# Designing a minibinder against an RloB-like protein

The surface under study lay on an RloB-like protein from Actinomycetes, where a loop and its adjoining helix run beside a β-strand, with a more distant loop at one edge. The starting design, an 82-residue minibinder, covered it mainly with its fourth helix and the preceding loop. All structures here were predicted, and every statement about binding derives from computed assessments of their interfaces, not from measurement.

Target sequence, possibly a single domain: MAADRRRRRRAPRTEKTSILLVTNGALTEKIYLEELKRRALRSEAATEQNFAVKVVFINGETDTLIKKLSSPHGDTKSYDEVWLVVDEDGRDRHPFLDNCTRQTTKARSWYGVVSRPCFEVWLIAHYEQVRRYADQKDAQTHYRRLIPDALGAKEIPSDFPYDAVGDAVPRSHLDGTPQPPLEELPPMPGTGMPHLVQRLGLVPKV

Starting binder: SASASASASGSPAARAARRRRRLELARRLLRRSGGKLSPFSEDELERFLARFGFDDEFNDFGENEQYLAELISFVVRRMREQ

Predicted structure:
Amino acid sequence: MAADRRRRRRAPRTEKTSILLVTNGALTEKIYLEELKRRALRSEAATEQNFAVKVVFINGETDTLIKKLSSPHGDTKSYDEVWLVVDEDGRDRHPFLDNCTRQTTKARSWYGVVSRPCFEVWLIAHYEQVRRYADQKDAQTHYRRLIPDALGAKEIPSDFPYDAVGDAVPRSHLDGTPQPPLEELPPMPGTGMPHLVQRLGLVPKV
Amino acid sequence: SASASASASGSPAARAARRRRRLELARRLLRRSGGKLSPFSEDELERFLARFGFDDEFNDFGENEQYLAELISFVVRRMREQ
């Protein structure tokens, strides 16, 4: 008889926790997350927490993103954690966050990371304090002014201050705005990215 | 065997086939964008593509070609900045 998979122990301390980071955004998010992964895996956190990270891009709206990943052909069954990094993009993201909660099981946790109005809020926070933004275009205009003119509007410069990730946490929302639990919609502006960088051990938990 | 299915993708022949497919796609997309690889080698391109997550090919859950064209253009620009 084949071994009963239901009796398998989940977490011997020596086994790696497999983390999948998913973006449906522009190339910018993929490039940022790949560098985040590289830094996390070189840190003491990777040794102490014993995790592995993979970053993937999946084209599609948030509704189809979860369907694609959850399908029989989706590759989430080999991961303990799935982190979905998405923009608000003028849409109500409460259903997306609720869906991530519904997908979570004992075997696999699903986390939604929403950035409001867009991922550039998190990138701006590496340089300076975010401000109020009327919409996604306003935040992107702010980011555009922080990067060299020769680059495309969404590009990440080669000298991007990745080391400022600790400072980015408090800067990624307005002063006096508390960081909500990941299951709640972040403020406007705001982002769930602090939870991810804390999960990866790049920033201490508050 | 079950563990071999994941390891079979790591055989020398399978790795070589994936590398050839990646390079063929990269060459096509680079030509389409009007870009040039010169003076860099294909090995240098492969190293830079791997740095940005292109090494596994996205057997992804969506359409890739425009995204990959942007990725390749970005990678070649970063190679020229080095």

## Round 1: p.Glu70Gly and p.Phe74Trp

Both mutations fell in the binder's fourth helix, where Glu70 grazed target Leu27 and Phe74 rested against target Leu27 and Ile31. The binder bearing them was predicted to underperform the starting design. It found no reliable pose. Tryptophan may have been too bulky, or glycine may have loosened the helix.

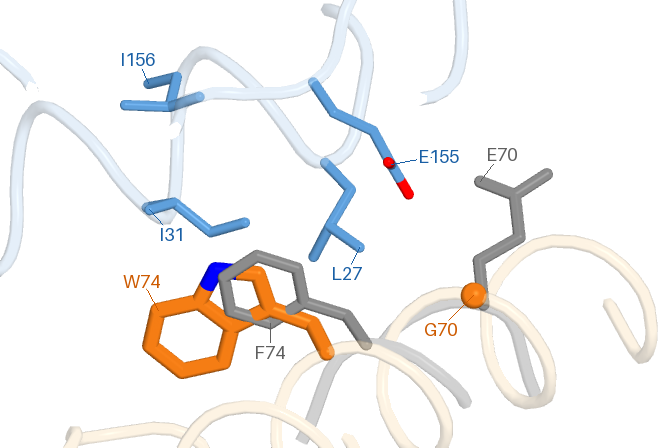
Binder p.Phe74Trp and p.Glu70Gly near target Leu27, Ile31, Glu155 and Ile156, with old side chains in gray, new ones in orange and target residues in blue. Each close-up shows one of several predicted models, with close polar atoms joined by dashes; the text counts only contacts that most of the models share.

## Round 2: p.Glu63Ala and p.Phe74Leu

This round changed binder Glu63, a loop residue that skimmed target Asn59, along with Phe74. The variant was predicted to bind about as strongly as the starting design, which remained the best design so far. The pose shifted and Ala63 had no lasting contact, but Leu74 still met target Leu27 and Ile31, suggesting that an aliphatic side chain could serve this hydrophobic patch.

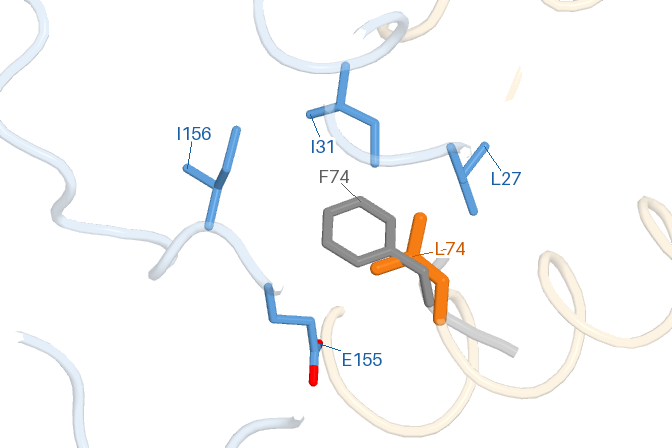
Binder p.Phe74Leu beside target Leu27, Ile31, Glu155 and Ile156.

## Round 3: p.Phe52Met and p.Glu81Met

Binder Phe52, in the third helix, leaned on target Ile31, while Glu81 in the tail brushed target Ser158. With methionine at both sites, the binder roughly matched the best design so far in the prediction. In a shifted pose, Met52 kept the Ile31 contact and Met81 only grazed target Leu151 and Ser158. Packing gained and lost elsewhere may have balanced out.

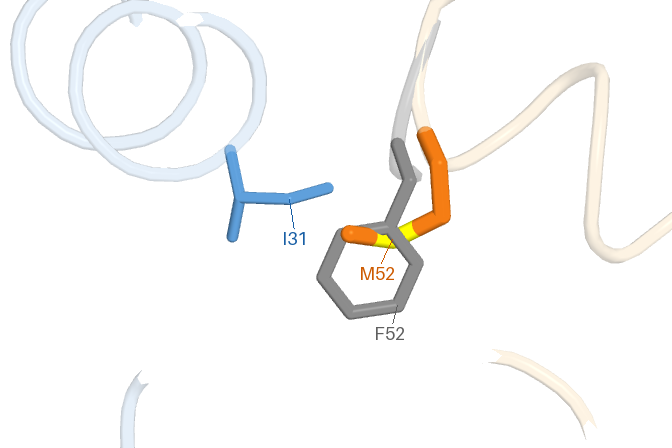
Binder p.Phe52Met beside target Ile31.

## Round 4: p.Tyr67Asp

Binder Tyr67, in the fourth helix, lay against target Leu27 and Phe57. The binder bearing aspartate there was predicted to perform like the best design so far. Asp67 made no persistent contact, but the pose moved and binder Phe61 reached target Leu27. The tyrosine ring appeared dispensable, perhaps because a neighbour could compensate.

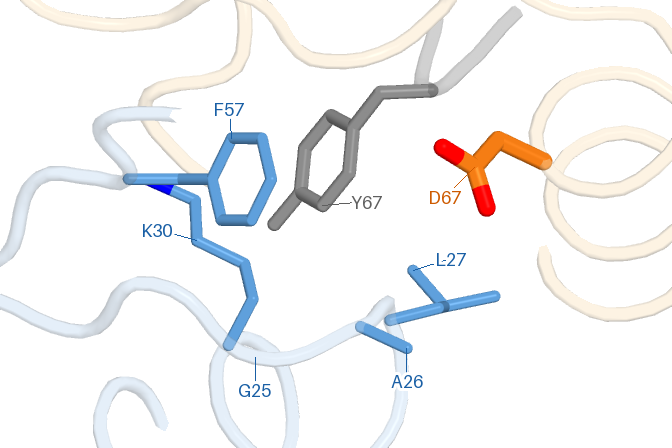
Binder p.Tyr67Asp near target Gly25, Ala26, Leu27, Lys30 and Phe57.

## Round 5: p.Phe74Ser

A small polar residue replaced the binder ring that covered target Leu27 and Ile31. This binder was expected to bind more weakly than the best design so far. Its placement became uncertain, probably because serine offered too little nonpolar surface to cover those side chains.

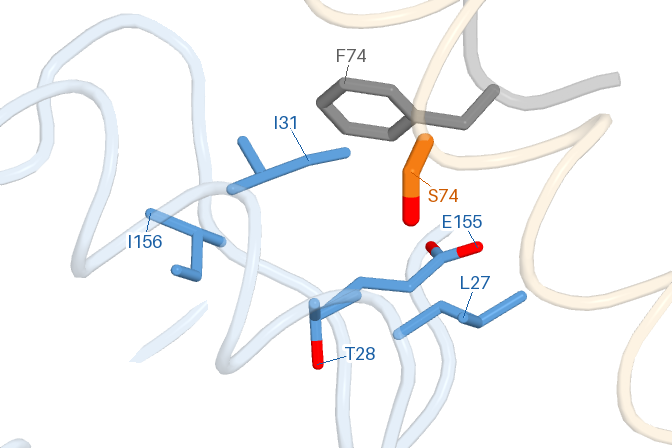
Binder p.Phe74Ser near target Leu27, Thr28, Ile31, Glu155 and Ile156.

## Round 6: p.Leu71Tyr and p.Phe74Leu

Binder Leu71 touched target Leu27, one helical turn from Phe74 on the same patch. With both mutations in place, the binder underperformed the best design so far in the model. No dependable pose emerged. Since Leu74 had been tolerated in round 2, crowding by Tyr71 was the likelier cause, though it was not tested alone.

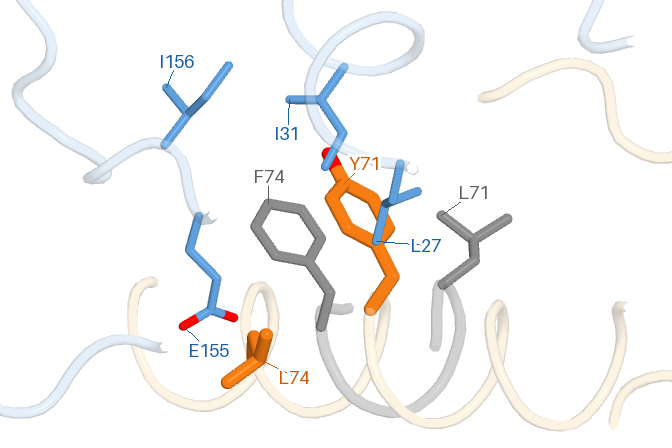
Binder p.Phe74Leu and p.Leu71Tyr, laid onto the earlier pose, near target Leu27, Ile31, Glu155 and Ile156.

## Round 7: p.Asp56Trp and p.Phe61Trp

In the binder's loop, Asp56 formed a salt bridge with Lys54 on the target's strand, while Phe61 had no regular partner. The binder bearing both tryptophans was predicted to perform like the best design so far. Neither ring settled on the target. The pose shifted and binder Glu57 took over the salt bridge, suggesting that neighbouring acids could substitute for each other.

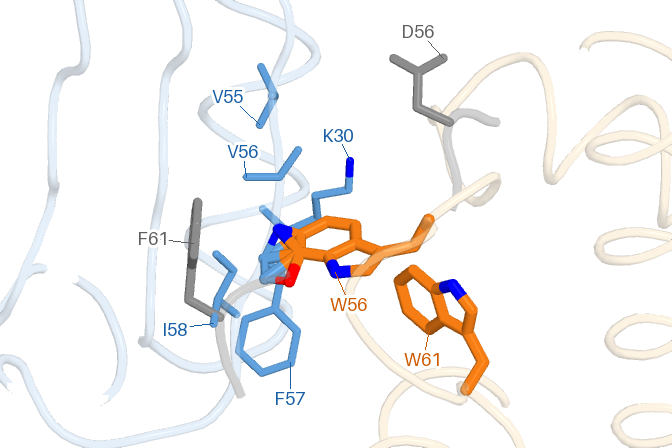
Binder p.Phe61Trp and p.Asp56Trp, with the old binder laid onto the new pose, near target Lys30, Val55, Val56, Phe57 and Ile58.

## Round 8: p.Asp60Gly and p.Phe61Tyr

Binder Asp60 lightly touched target Phe57, next to the unengaged Phe61. The variant was predicted to bind more strongly than the best design so far, and both mutations were carried forward.

In a shifted pose, Tyr61 packed against target Ala26 and Phe57 and hydrogen-bonded to the Ala26 backbone. Binder Tyr67 left target Leu27 and hydrogen-bonded to target Asn59, while binder Asp56 lost its salt bridge. The added hydroxyl may have anchored the ring, and Gly60, itself scarcely in contact, may have let the loop bend. Their contributions were not separated.

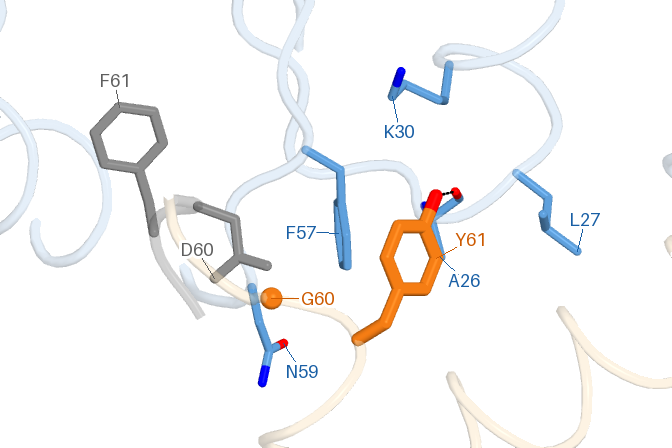
Binder p.Phe61Tyr and p.Asp60Gly, with the old binder laid onto the new pose, near target Ala26, Leu27, Lys30, Phe57 and Asn59.

## Round 9: p.Phe74Tyr

This mutation added a hydroxyl to the binder ring on target Leu27 and Ile31. With it in place, the binder was predicted to underperform the best design so far. Tyr74 kept both contacts, while binder Tyr67 lost its hydrogen bond to target Asn59. The contacts did not clearly explain the decline.

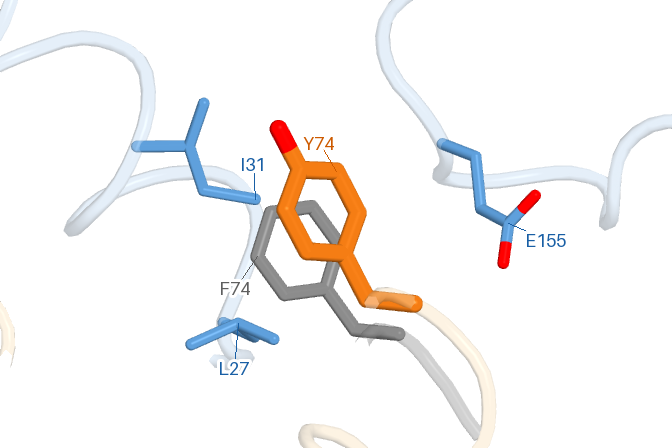
Binder p.Phe74Tyr beside target Leu27, Ile31 and Glu155.

## Round 10: p.Phe54Ile and p.Phe58Ile

In the binder's loop, Phe54 rested on target Lys30, and Phe58 on target Val56, Ile58 and Leu69. The binder bearing both isoleucines underperformed the best design so far in the prediction. It could not be placed with confidence. The shorter, β-branched side chains may have lacked the reach of one or both rings.

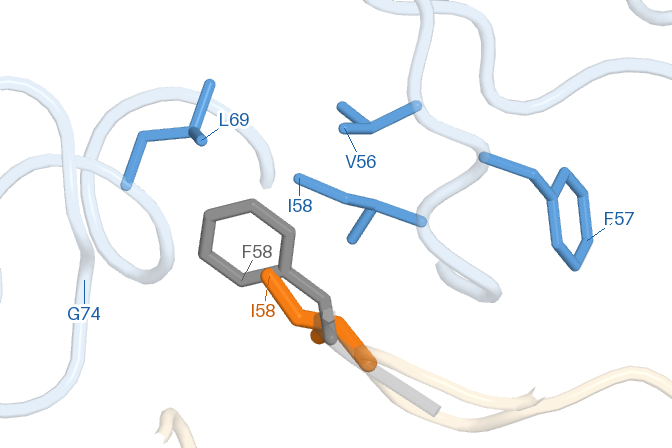
Binder p.Phe58Ile near target Val56, Phe57, Ile58, Leu69 and Gly74.

## Round 11: p.Gly60Tyr and p.Glu70Met

Binder Gly60 skimmed target Phe57 and Asn59, and Glu70 grazed target Leu27. This variant was computed to bind more weakly than the best design so far. It had no settled pose. Tyrosine may have crowded the loop, or the acid at position 70 may have mattered more than its slight contact implied.

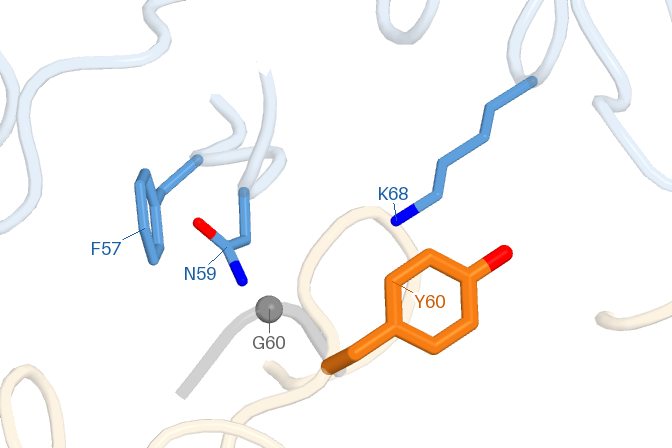
Binder p.Gly60Tyr, laid onto the earlier pose, near target Phe57, Asn59 and Lys68.

## Round 12: p.Asp55Glu and p.Phe74Tyr

Binder Asp55, in the loop, formed a salt bridge with target Lys54, and Phe74 still covered target Leu27 and Ile31. With both mutations in place, the binder was predicted to outperform the best design so far by a wide margin, and both were kept.

Each new residue retained its predecessor's partners, while the pose shifted and some hydrogen bonds elsewhere disappeared. Tyr74 alone had fared worse in round 9, so Glu55 made the difference, at least alongside Tyr74. Its extra methylene may have let the binder reseat without giving up the salt bridge.

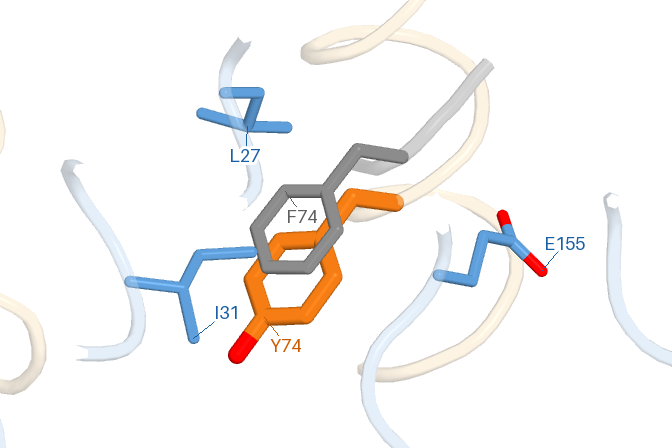
Binder p.Phe74Tyr next to target Leu27, Ile31 and Glu155.

## Round 13: p.Glu55Ala and p.Arg78Ala

Binder Glu55 paired with target Lys54, while Arg78, in the fourth helix, only brushed target Ser158. The binder bearing both alanines was predicted to fall far below the best design so far. No reliable pose remained. Loss of the salt bridge was a plausible cause, but Arg78 could also have contributed.

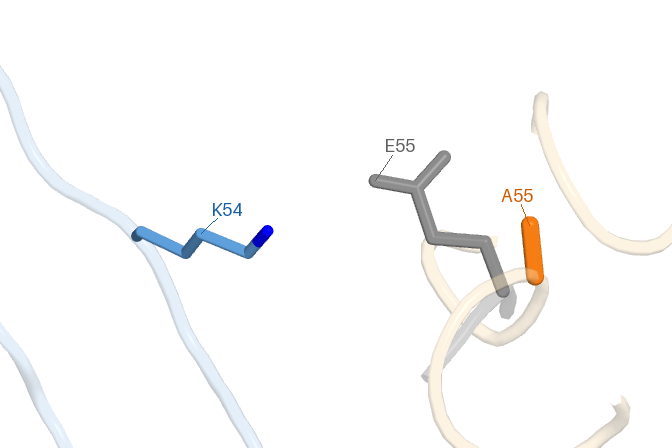
Binder p.Glu55Ala near target Lys54.

## Round 14: p.Glu55Ile and p.Asn59Val

Hydrophobic residues replaced the salt-bridging Glu55 and binder Asn59, a loop residue that grazed target Val56 and Phe57. This binder was expected to bind far more weakly than the best design so far. Its placement was again uncertain. Isoleucine could not pair with the lysine, and either branched residue might have distorted the loop.

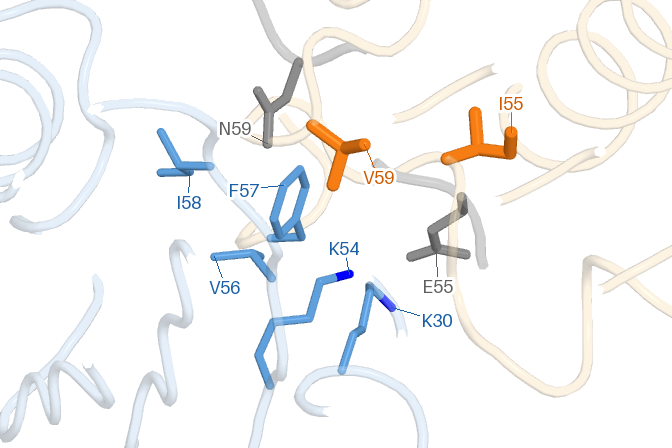
Binder p.Asn59Val and p.Glu55Ile near target Lys30, Lys54, Val56, Phe57 and Ile58.

## Round 15: p.Asn64Ser and p.Arg78Glu

Binder Asn64, in the loop, packed against target Phe57 and Asn59 and hydrogen-bonded to the latter, while Arg78 skimmed target Ser158. With both mutations in place, the binder greatly underperformed the best design so far in the model. The pose moved, Ser64 kept only the packing on Asn59, and Glu78 had no lasting contact. Serine was perhaps too short for the hydrogen bond, and the new acid may have been unwelcome near target Glu155.

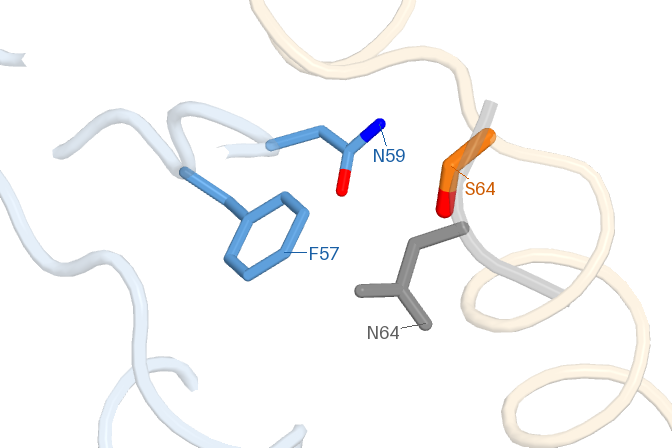
Binder p.Asn64Ser beside target Phe57 and Asn59.

## Round 16: p.Tyr67Ala

Binder Tyr67 now lay against target Ala26, Leu27 and Phe57. The binder bearing alanine there was predicted to outperform the best design so far, and the mutation was kept. Ala67 touched only Phe57. Binder Phe58 gained packing on target Lys68 and Gly74, while binder Arg51 lost a backbone hydrogen bond to target Arg38. Removing a ring that round 4 had suggested was dispensable may have let the loop settle closer.

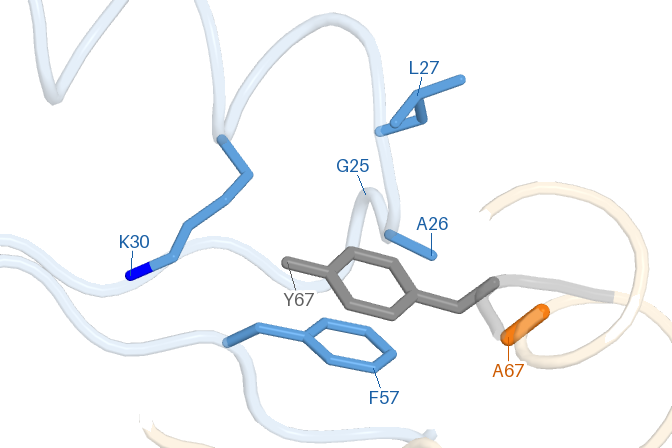
Binder p.Tyr67Ala near target Gly25, Ala26, Leu27, Lys30 and Phe57.

## The resulting design

The best design overall carried p.Asp55Glu, p.Asp60Gly, p.Phe61Tyr, p.Tyr67Ala and p.Phe74Tyr. It was predicted to bind far better than the starting design, with a confidently modelled interface.

Final binder: SASASASASGSPAARAARRRRRLELARRLLRRSGGKLSPFSEDELERFLARFGFEDEFNGYGENEQALAELISYVVRRMREQ

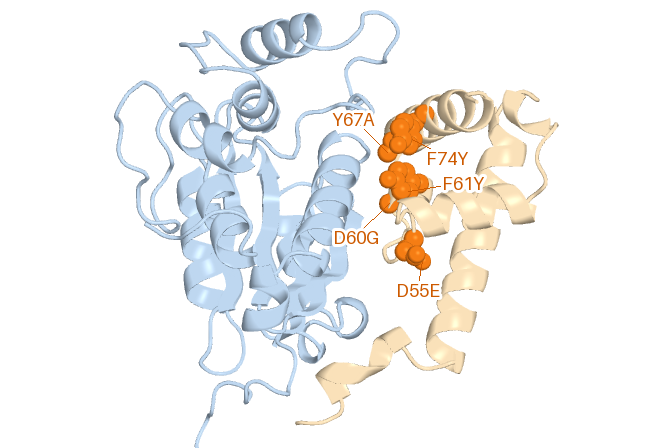
The final complex, with the target in pale blue, the binder in pale orange and side chains that differ from the start as orange spheres.

## What this target wants from a binder

The predictions favored a sizeable hydrophobic or aromatic side chain at binder position 74, over target Leu27 and Ile31, with tyrosine paying off only alongside Glu55. In the loop, they favored Tyr61 against target Ala26 and Phe57, with glycine before it, and phenylalanines at 54 and 58. Binder Phe54 covered target Leu27 and Lys30, and Phe58 sat among target Val56, Ile58, Lys68, His73 and Gly74. At binder position 67, a small residue was preferred.

The models also favored acids facing the target's lysines. Glutamate was preferred at binder position 55, although Glu57 held the salt bridge to target Lys54 in the final model. Binder Glu63 paired with target Lys68 and Glu70 with target Lys154. Binder Arg77 met target Glu155, and Asn64 hydrogen-bonded to target Asn59.

The predictions disfavored serine at binder position 74. They also weighed against tryptophan there, tyrosine at 60 or 71, isoleucine at 54 and 58, shortening Asn64, and removing Glu55, Glu70 or Arg78, though these changes were only tested in pairs.